Designing a minibinder against ribosomal protein L17

The starting design is a 92-residue minibinder that lays its first helix along a mostly helical patch of bacterial 50S ribosomal protein L17. All structures and binding effects here are modeled estimates, untested by experiment.

Target: MRHRNTKAILNRPADQRKALVRNLLTNLFEHGTIKTTEAKAKAAAREAEKLITRIKGREEAHNAIRDLKQVIFTEKASKNALAYADKSTKTSGFTRVTKLGFRAGDNSLLVQVELIQD

Starting design: QEIDEEDYDEMDLNLLFALLDNPFERGAGSEEGKRLLRKFKRLQKRMQRKVKRVKDPEERQRLIYQYIKLLNAIYKALRNGDDEKLEELLNQ

Co-folded model of the target and the binder:
């Protein structure tokens, strides 16, 4: 078995968006909440919901781990996501998106995403 | 059930331990559940020690792969409620 070279050139817009969403999810699962702009919040919530649903539905443990590693950077966030998925009895609606108001400087809408606790 | 031979590492093993800790800890409300949790924790520590001792990267990856297969079987036995299979696997 050999190591794959996982370094990639992160210069394309799609790669930048993927990395941004992965950072948001990592922060969401590390802290339980994130504050960001509306577009980013909706993307992060969508991806968090997809991840939790996939983990809960996996019969094979290694597939759940593989799903996690595609979208989360840290072991801490990964463990928190696994714990959340195991504890939650919900089948959907794992996140709450709350508008917090506009930032003074640029009129961007500040939005909070949080994991709903059972 | 088929586990592809991919480049697995110690982080994969650690995440699988974390995934399995949750159901074992949930079951530890009973004396039987506590016994099973202790067996799993001993197995986990043994696996971690053995992986640390292997110096050759290819042998280490092969060992990790073997442990991932065993842990996946344990996970499946837990989900299926197959207590007899679970005991058999924990005794390996």
């Amino acid at each position: 078995m050999r190591h794959r070279n996982t370094k990639a050139i992160l210069n394309r817009p799609a790669d930048q968006r993927k990395a941004l969403v992965r950072n948001l999810l990592t922060n969401l699962f590390e802290h339980g909440t994130i504050k960001t702009t509306e577009a980013k919040a909706k993307a992060a919530a969508r991806e968090a919901e997809k991840l939790i649903t996939r983990i809960k539905g996996r019969e094979e443990a290694h597939n759940a781990i593989r799903d996690l590693k595609q979208v989360i950077f840290t072991e801490k966030a990964s463990k928190n996501a696994l714990a959340y998925a195991d504890k939650s009895t919900k089948t959907s609606g794992f996140t709450r998106v709350t508008k917090l108001g506009f930032r003074a400087g640029d009129n961007s809408l500040l939005v909070q995403v949080e994991l709903i606790q059972d | 059930q088929e586990i592809d031979e991919e480049d697995y590492d110690e982080m994969d093993l650690n995440l699988l331990f974390a995934l399995l800790d949750n159901p074992f800890e949930r079951g530890a409300g009973s004396e039987e559940g506590k016994r099973l949790l202790r067996k799993f924790k001993r197995l986990q520590k043994r696996m971690q020690r053995k992986v640390k001792r292997v110096k050759d990267p290819e042998e280490r990856q092969r060992l990790i792969y073997q442990y991932i297969k065993l842990l996946n079987a344990i996970y499946k036995a837990l989900r299926n409620g197959d207590d007899e299979k679970l005991e058999e696997l924990l005794n390996q």

On binder helix 1, L15, L16 and L19 cover a surface formed by target A61, I65, S78 and L82, while D12 and R26 form salt bridges with target K69 and D86. The binder's N-terminal loop touches target E60 and H62, and helix 3 meets target E59 to A61. Each variant mutates the incumbent, the best design so far, and is compared with it.

1. Problem: How does D7E/M11R, changing the N-terminal loop and helix 1, fare? Solution: Predicted affinity rises, and this variant becomes the incumbent. M11 loses its packing on target E75, and neither R11 nor either acid at position 7 holds a steady contact. The contacts do not explain the gain, and neither mutation can be credited alone.

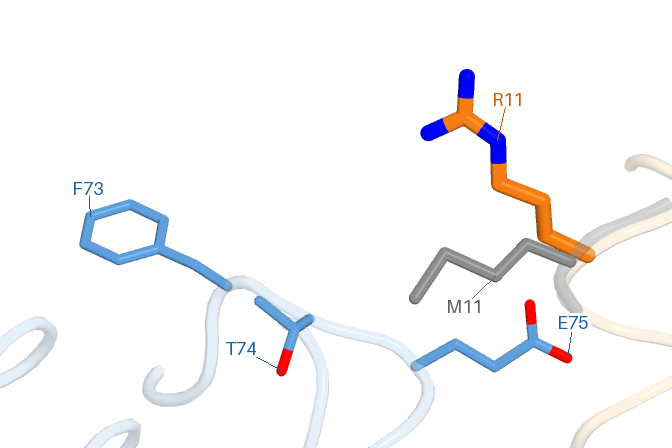
M11R near target F73, T74 and E75, with the old side chain gray, the new one orange and target residues blue. These views use one predicted model apiece and draw its polar contacts as dashes; the text counts only contacts that most of the models share.

2. Problem: What does Y75Q do on helix 3? Solution: Predicted affinity falls sharply, so Y75 stays. Tyrosine lies against target E59, E60 and A61 and hydrogen-bonds to the backbone of target R58. With glutamine, the complex cannot be modeled reliably, suggesting that the broad ring helps seat this helix.

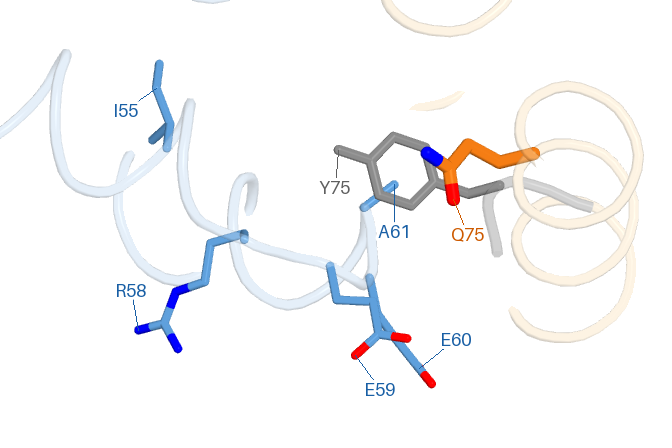
Y75Q beside target I55 and R58 to A61.

3. Problem: How does L15I on helix 1 compare? Solution: It underperforms in silico and is dropped. Both residues contact target I65 and S78, but binder L16 loses target A61, even as the binder's loop gains polar contacts. Isoleucine branches closer to the backbone, which may disturb the helix's fit.

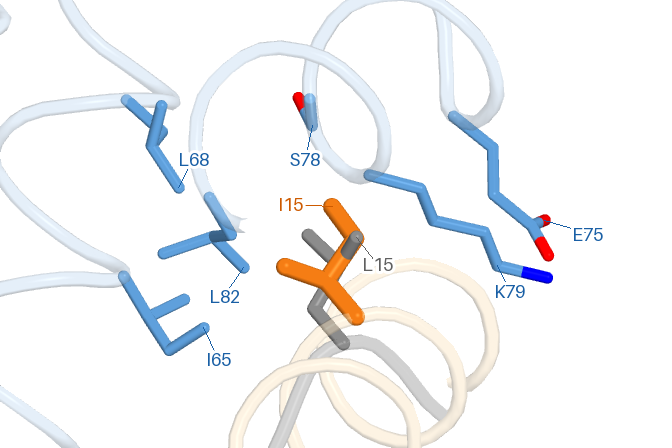
L15I among target I65, L68, E75, S78, K79 and L82.

4. Problem: What follows from Y8F, which removes a hydroxyl from the loop? Solution: It is predicted to strengthen binding and joins the incumbent. Tyrosine only grazes target H62 and R66, whereas phenylalanine packs against both and target I65. Binder Q1 and E2 gain backbone hydrogen bonds to target H62 and R66, respectively, and binder E7 pairs with that arginine, although helix 3 loses polar contacts with target E60. The less polar ring probably settles in more easily, drawing the loop along.

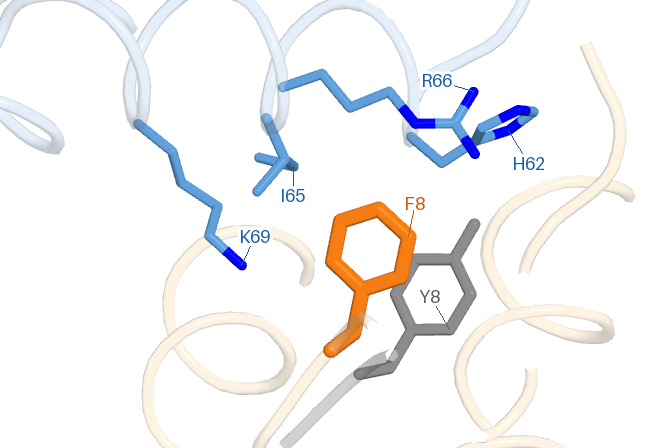
Y8F beside target H62, I65, R66 and K69.

5. Problem: What is the effect of N22I on helix 1? Solution: Predicted affinity falls, and N22 remains. Isoleucine keeps asparagine's contact with target D86 and adds target A83, while binder Y75 loses target E59. The added contact is apparently insufficient, perhaps because this branched shape fits poorly.

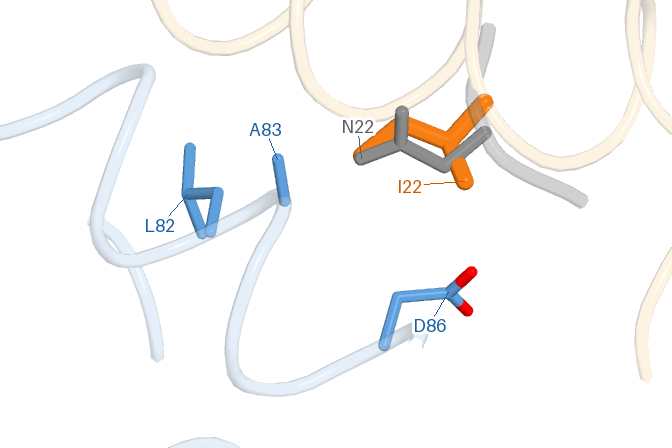
N22I near target L82, A83 and D86.

6. Problem: How does F8P/R79Q, in the loop and helix 3, perform? Solution: It underperforms badly in silico and is discarded. Proline gives up the ring's packing on target H62, I65 and R66, and the binder's first residues lose their hold. Q79 only brushes target R58 and E59, where R79 rested against the glutamate. Loop release is a plausible cause, but the mutations are not tested separately.

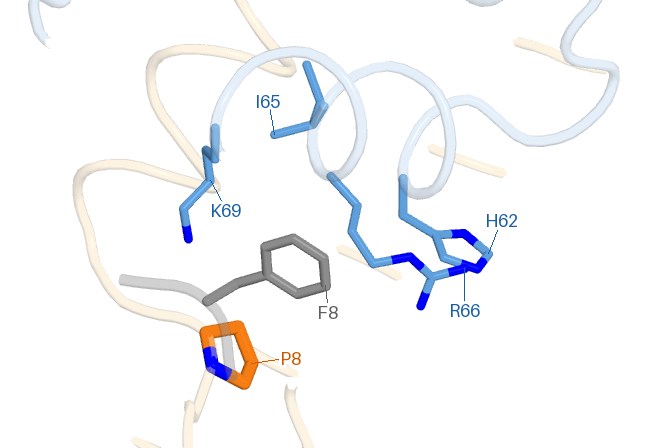
F8P beside target H62, I65, R66 and K69.

7. Problem: What happens with Q1M/R26K, at the N-terminus and on helix 1? Solution: The pair is predicted to weaken binding greatly and is not kept. In the incumbent, Q1 makes backbone hydrogen bonds with target H62 and R66, and R26 pairs with target D86. Lysine preserves the charge but lacks arginine's broad hydrogen-bonding group. With no dependable pose for the variant, the cause remains unclear.

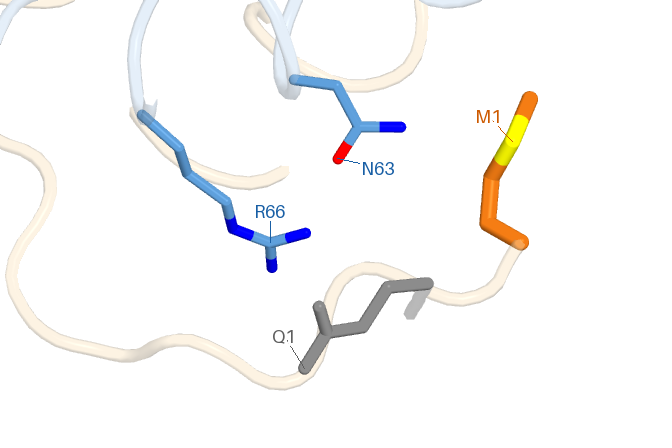
Q1M near target N63 and R66, with the variant laid onto the incumbent's pose.

8. Problem: How does A18D on helix 1 affect the design? Solution: Predicted affinity drops, so alanine stays. Both residues pack against target K79, but aspartate forms no salt bridge with it. Its poorer helix propensity and the cost of shedding water may therefore go unrepaid.

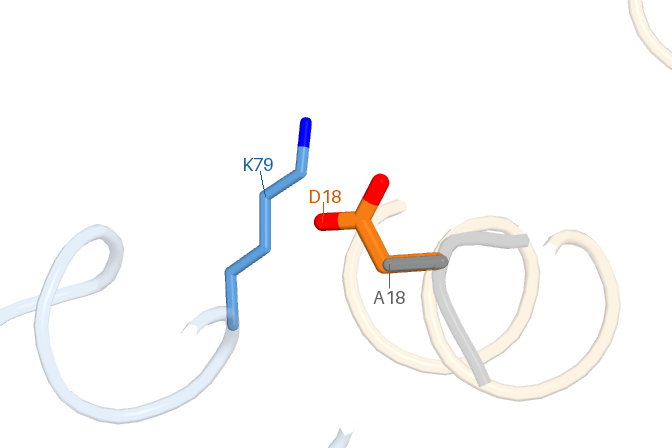
A18D beside target K79.

9. Problem: What does Y75R do on helix 3? Solution: It underperforms by a wide margin in silico and is set aside. A positive charge might seem suited to target E59 and E60, yet no reliable pose emerges. As with glutamine, a flexible polar chain seems unable to replace tyrosine's packing and its bond to the target R58 backbone.

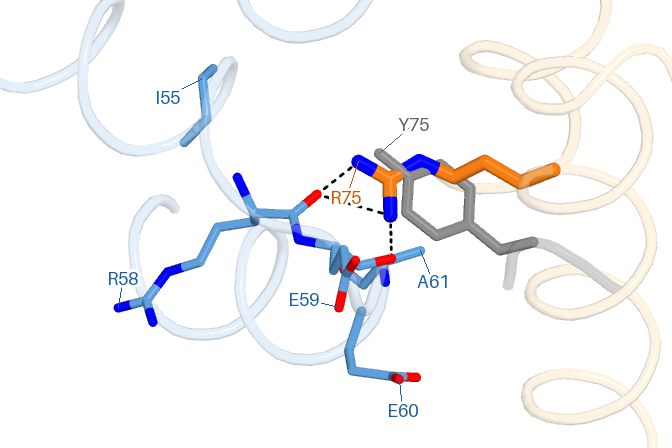
Y75R beside target I55 and R58 to A61.

10. Problem: What comes of reversing a loop charge with E7R? Solution: Predicted affinity falls, and E7 stays. Glutamate forms a salt bridge with target R66 and a backbone hydrogen bond with target K69, while arginine merely skims that lysine. Binder Q1 and E2 lose their backbone bonds and binder F8 leaves target I65, suggesting that the acid steadies the loop.

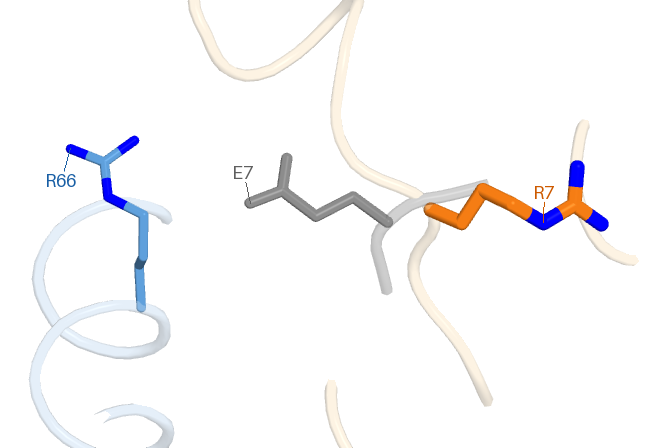
E7R near target R66.

11. Problem: How does E7I compare at the same position? Solution: It is predicted to weaken binding severely and is rejected. Isoleucine makes no lasting contact, and the same loop contacts disappear, even though binder E6 takes over the pairing with target R66. Since this neutral residue fares worse than arginine, charge repulsion cannot be the whole explanation.

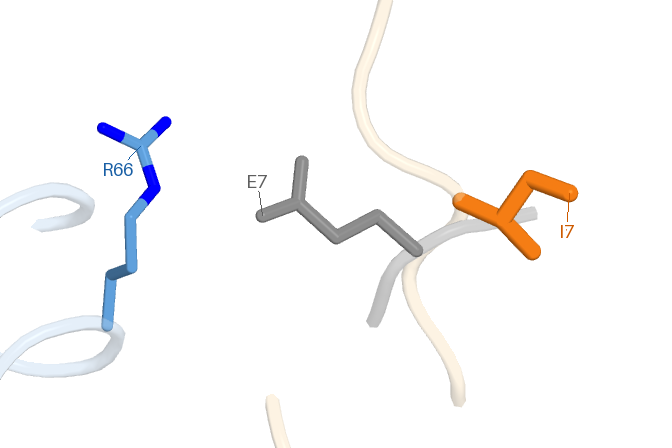
E7I near target R66.

12. Problem: What is the result of N72K on helix 3? Solution: Predicted affinity falls steeply, leaving N72 in place. Lysine still packs against and hydrogen-bonds to target H62, but loses asparagine's bonds to the backbone of target A61 and H62. The binder's first residues also lose contacts. A short amide probably fits this backbone as a long amine cannot.

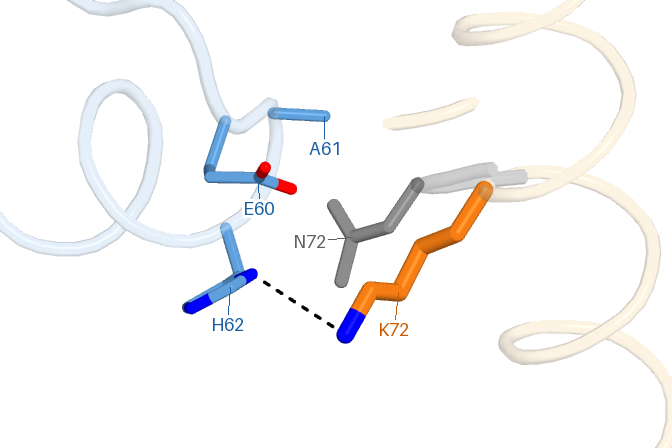
N72K beside target E60, A61 and H62.

13. Problem: How does L16A on helix 1 fare? Solution: Predicted affinity is essentially unchanged, and the incumbent keeps L16. Leucine contacts target A61 and I65, whereas alanine hardly reaches the latter. That packing appears dispensable, at least with a helix-friendly replacement.

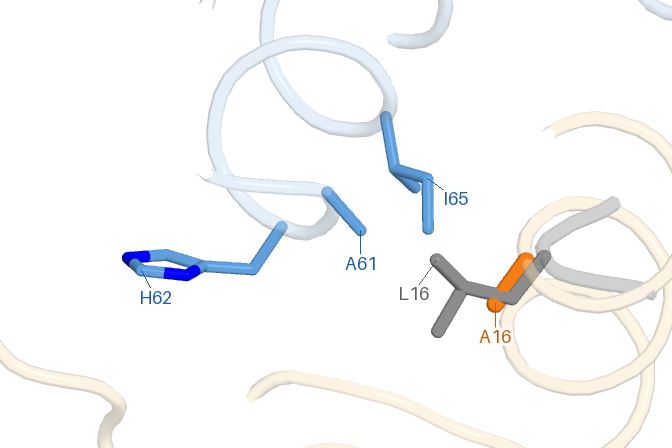
L16A near target A61, H62 and I65.

14. Problem: What does D12A do on helix 1? Solution: It is predicted to weaken binding substantially, so D12 is retained. Aspartate packs against target I65 and K69 and forms a salt bridge with the lysine, while alanine keeps only a faint touch on target I65. The charge pair is probably an important anchor.

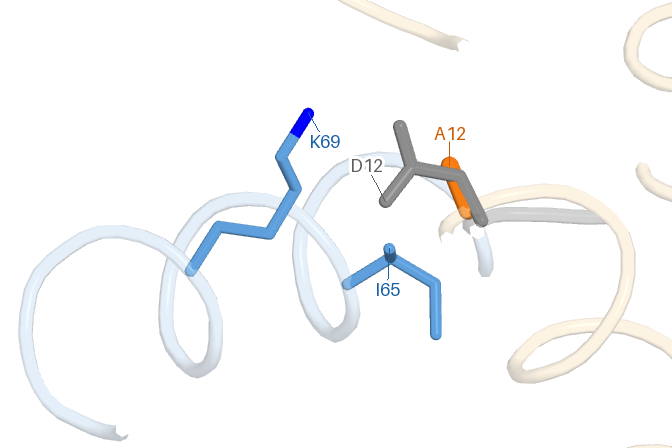
D12A beside target I65 and K69.

15. Problem: How does L15K/N72Q, on helices 1 and 3, perform? Solution: It underperforms heavily in silico and is dropped. The incumbent's L15 nestles among target I65, S78 and K79, and its N72 hydrogen-bonds to target A61 and H62. The variant has no trustworthy pose. Burying a charge or lengthening the amide could each be responsible.

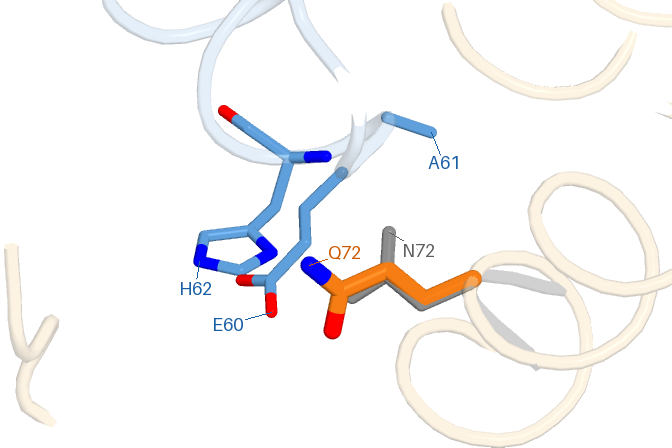
N72Q near target E60, A61 and H62, with the variant laid onto the incumbent's pose.

16. Problem: What follows from L16Q/A18P, both on helix 1? Solution: Predicted affinity plunges, and neither mutation is kept. The original residues contact target A61, I65 and K79, but the variant cannot be placed with confidence. Proline may break the helix, although a polar glutamine facing nonpolar target residues could also contribute.

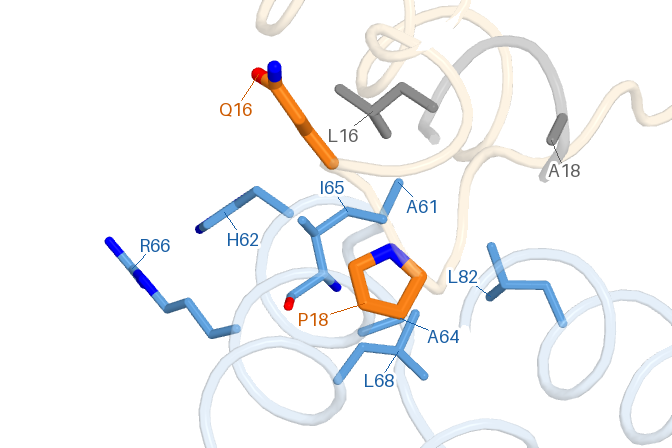
L16Q/A18P near target A61, H62, I65 and L82, with the variant laid onto the incumbent's pose.

17. Problem: What happens with A18G alone? Solution: It is predicted to weaken binding greatly, so A18 stays. Losing the methyl group removes steady contact with target K79. Glycine, like aspartate and proline, also favors helices less than alanine does, so this position may support the helix as well as the interface.

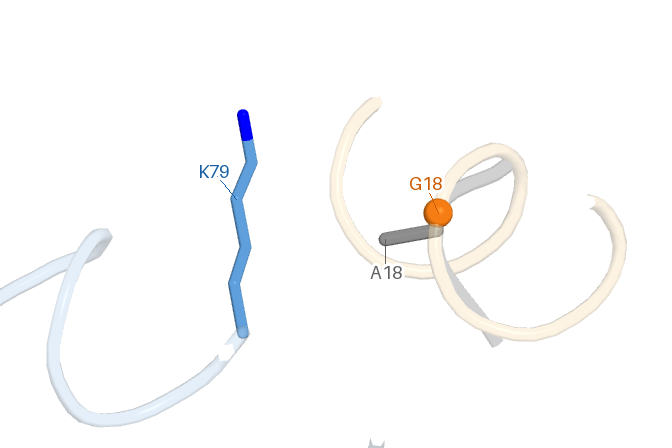
A18G beside target K79.

18. Problem: How does E7Q in the loop compare? Solution: The variant underperforms in silico and is not adopted. Glutamine loses the salt bridge to target R66 and scarcely meets target K69, while binder F8 slips off target I65 and R66. Because the size is nearly unchanged, glutamate's negative charge seems to be what matters.

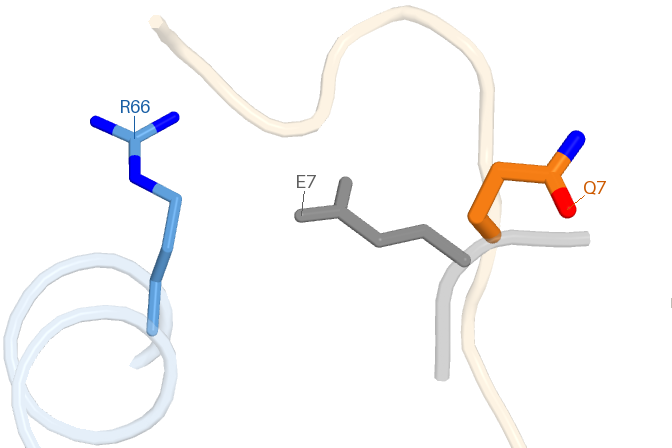
E7Q near target R66.

19. Problem: What is the effect of N22F on helix 1? Solution: Predicted affinity rises, making this variant the incumbent. Asparagine contacts only target D86, while phenylalanine also covers target L82 and A83. The ring reaches the leucine that isoleucine missed, suggesting that reach and shape count for more than hydrophobicity alone.

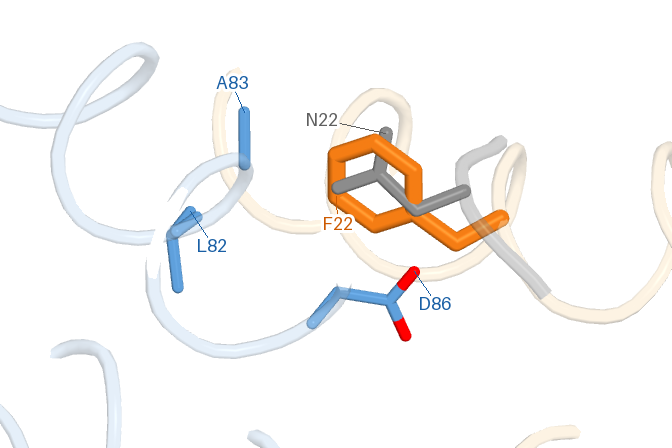
N22F beside target L82, A83 and D86.

The best design carries D7E/Y8F/M11R/N22F and far outperforms the start in silico, with a confidently modeled interface. In this model, binder R11 packs against target T74 and E75 and hydrogen-bonds to the backbone of target F73 and T74.

Final design: QEIDEEEFDERDLNLLFALLDFPFERGAGSEEGKRLLRKFKRLQKRMQRKVKRVKDPEERQRLIYQYIKLLNAIYKALRNGDDEKLEELLNQ

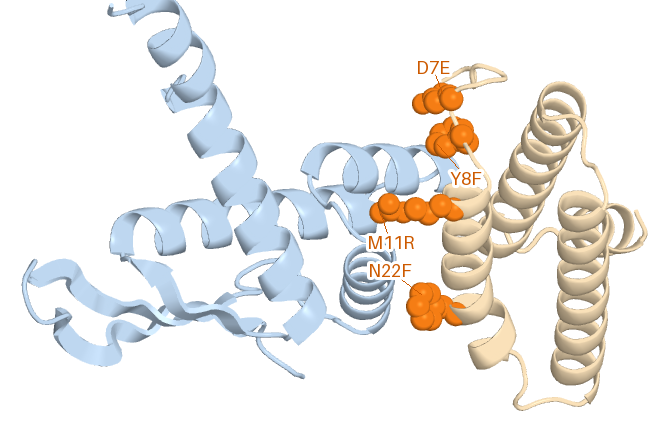
The final complex, with the target pale blue, the binder pale orange and side chains that differ from the start as orange spheres.

For this target, the predictions favor an intact binder helix with nonpolar side chains facing target I65, K79 and L82: leucine at 15, alanine at 18 and phenylalanine at 22. Binder L19 and R26 keep their contacts with target L82 and D86 but are never tested alone, while position 16 tolerates alanine. In the loop, the predictions favor phenylalanine at 8 against target H62, I65 and R66, with acids at binder 7 and 12 to meet target R66 and K69. On helix 3, they favor asparagine at 72 beside target H62 and tyrosine at 75 over target A61. They argue against removing either acid, placing isoleucine at 15 or 22, putting poor helix formers at 18, or substituting long polar chains at 72 or 75.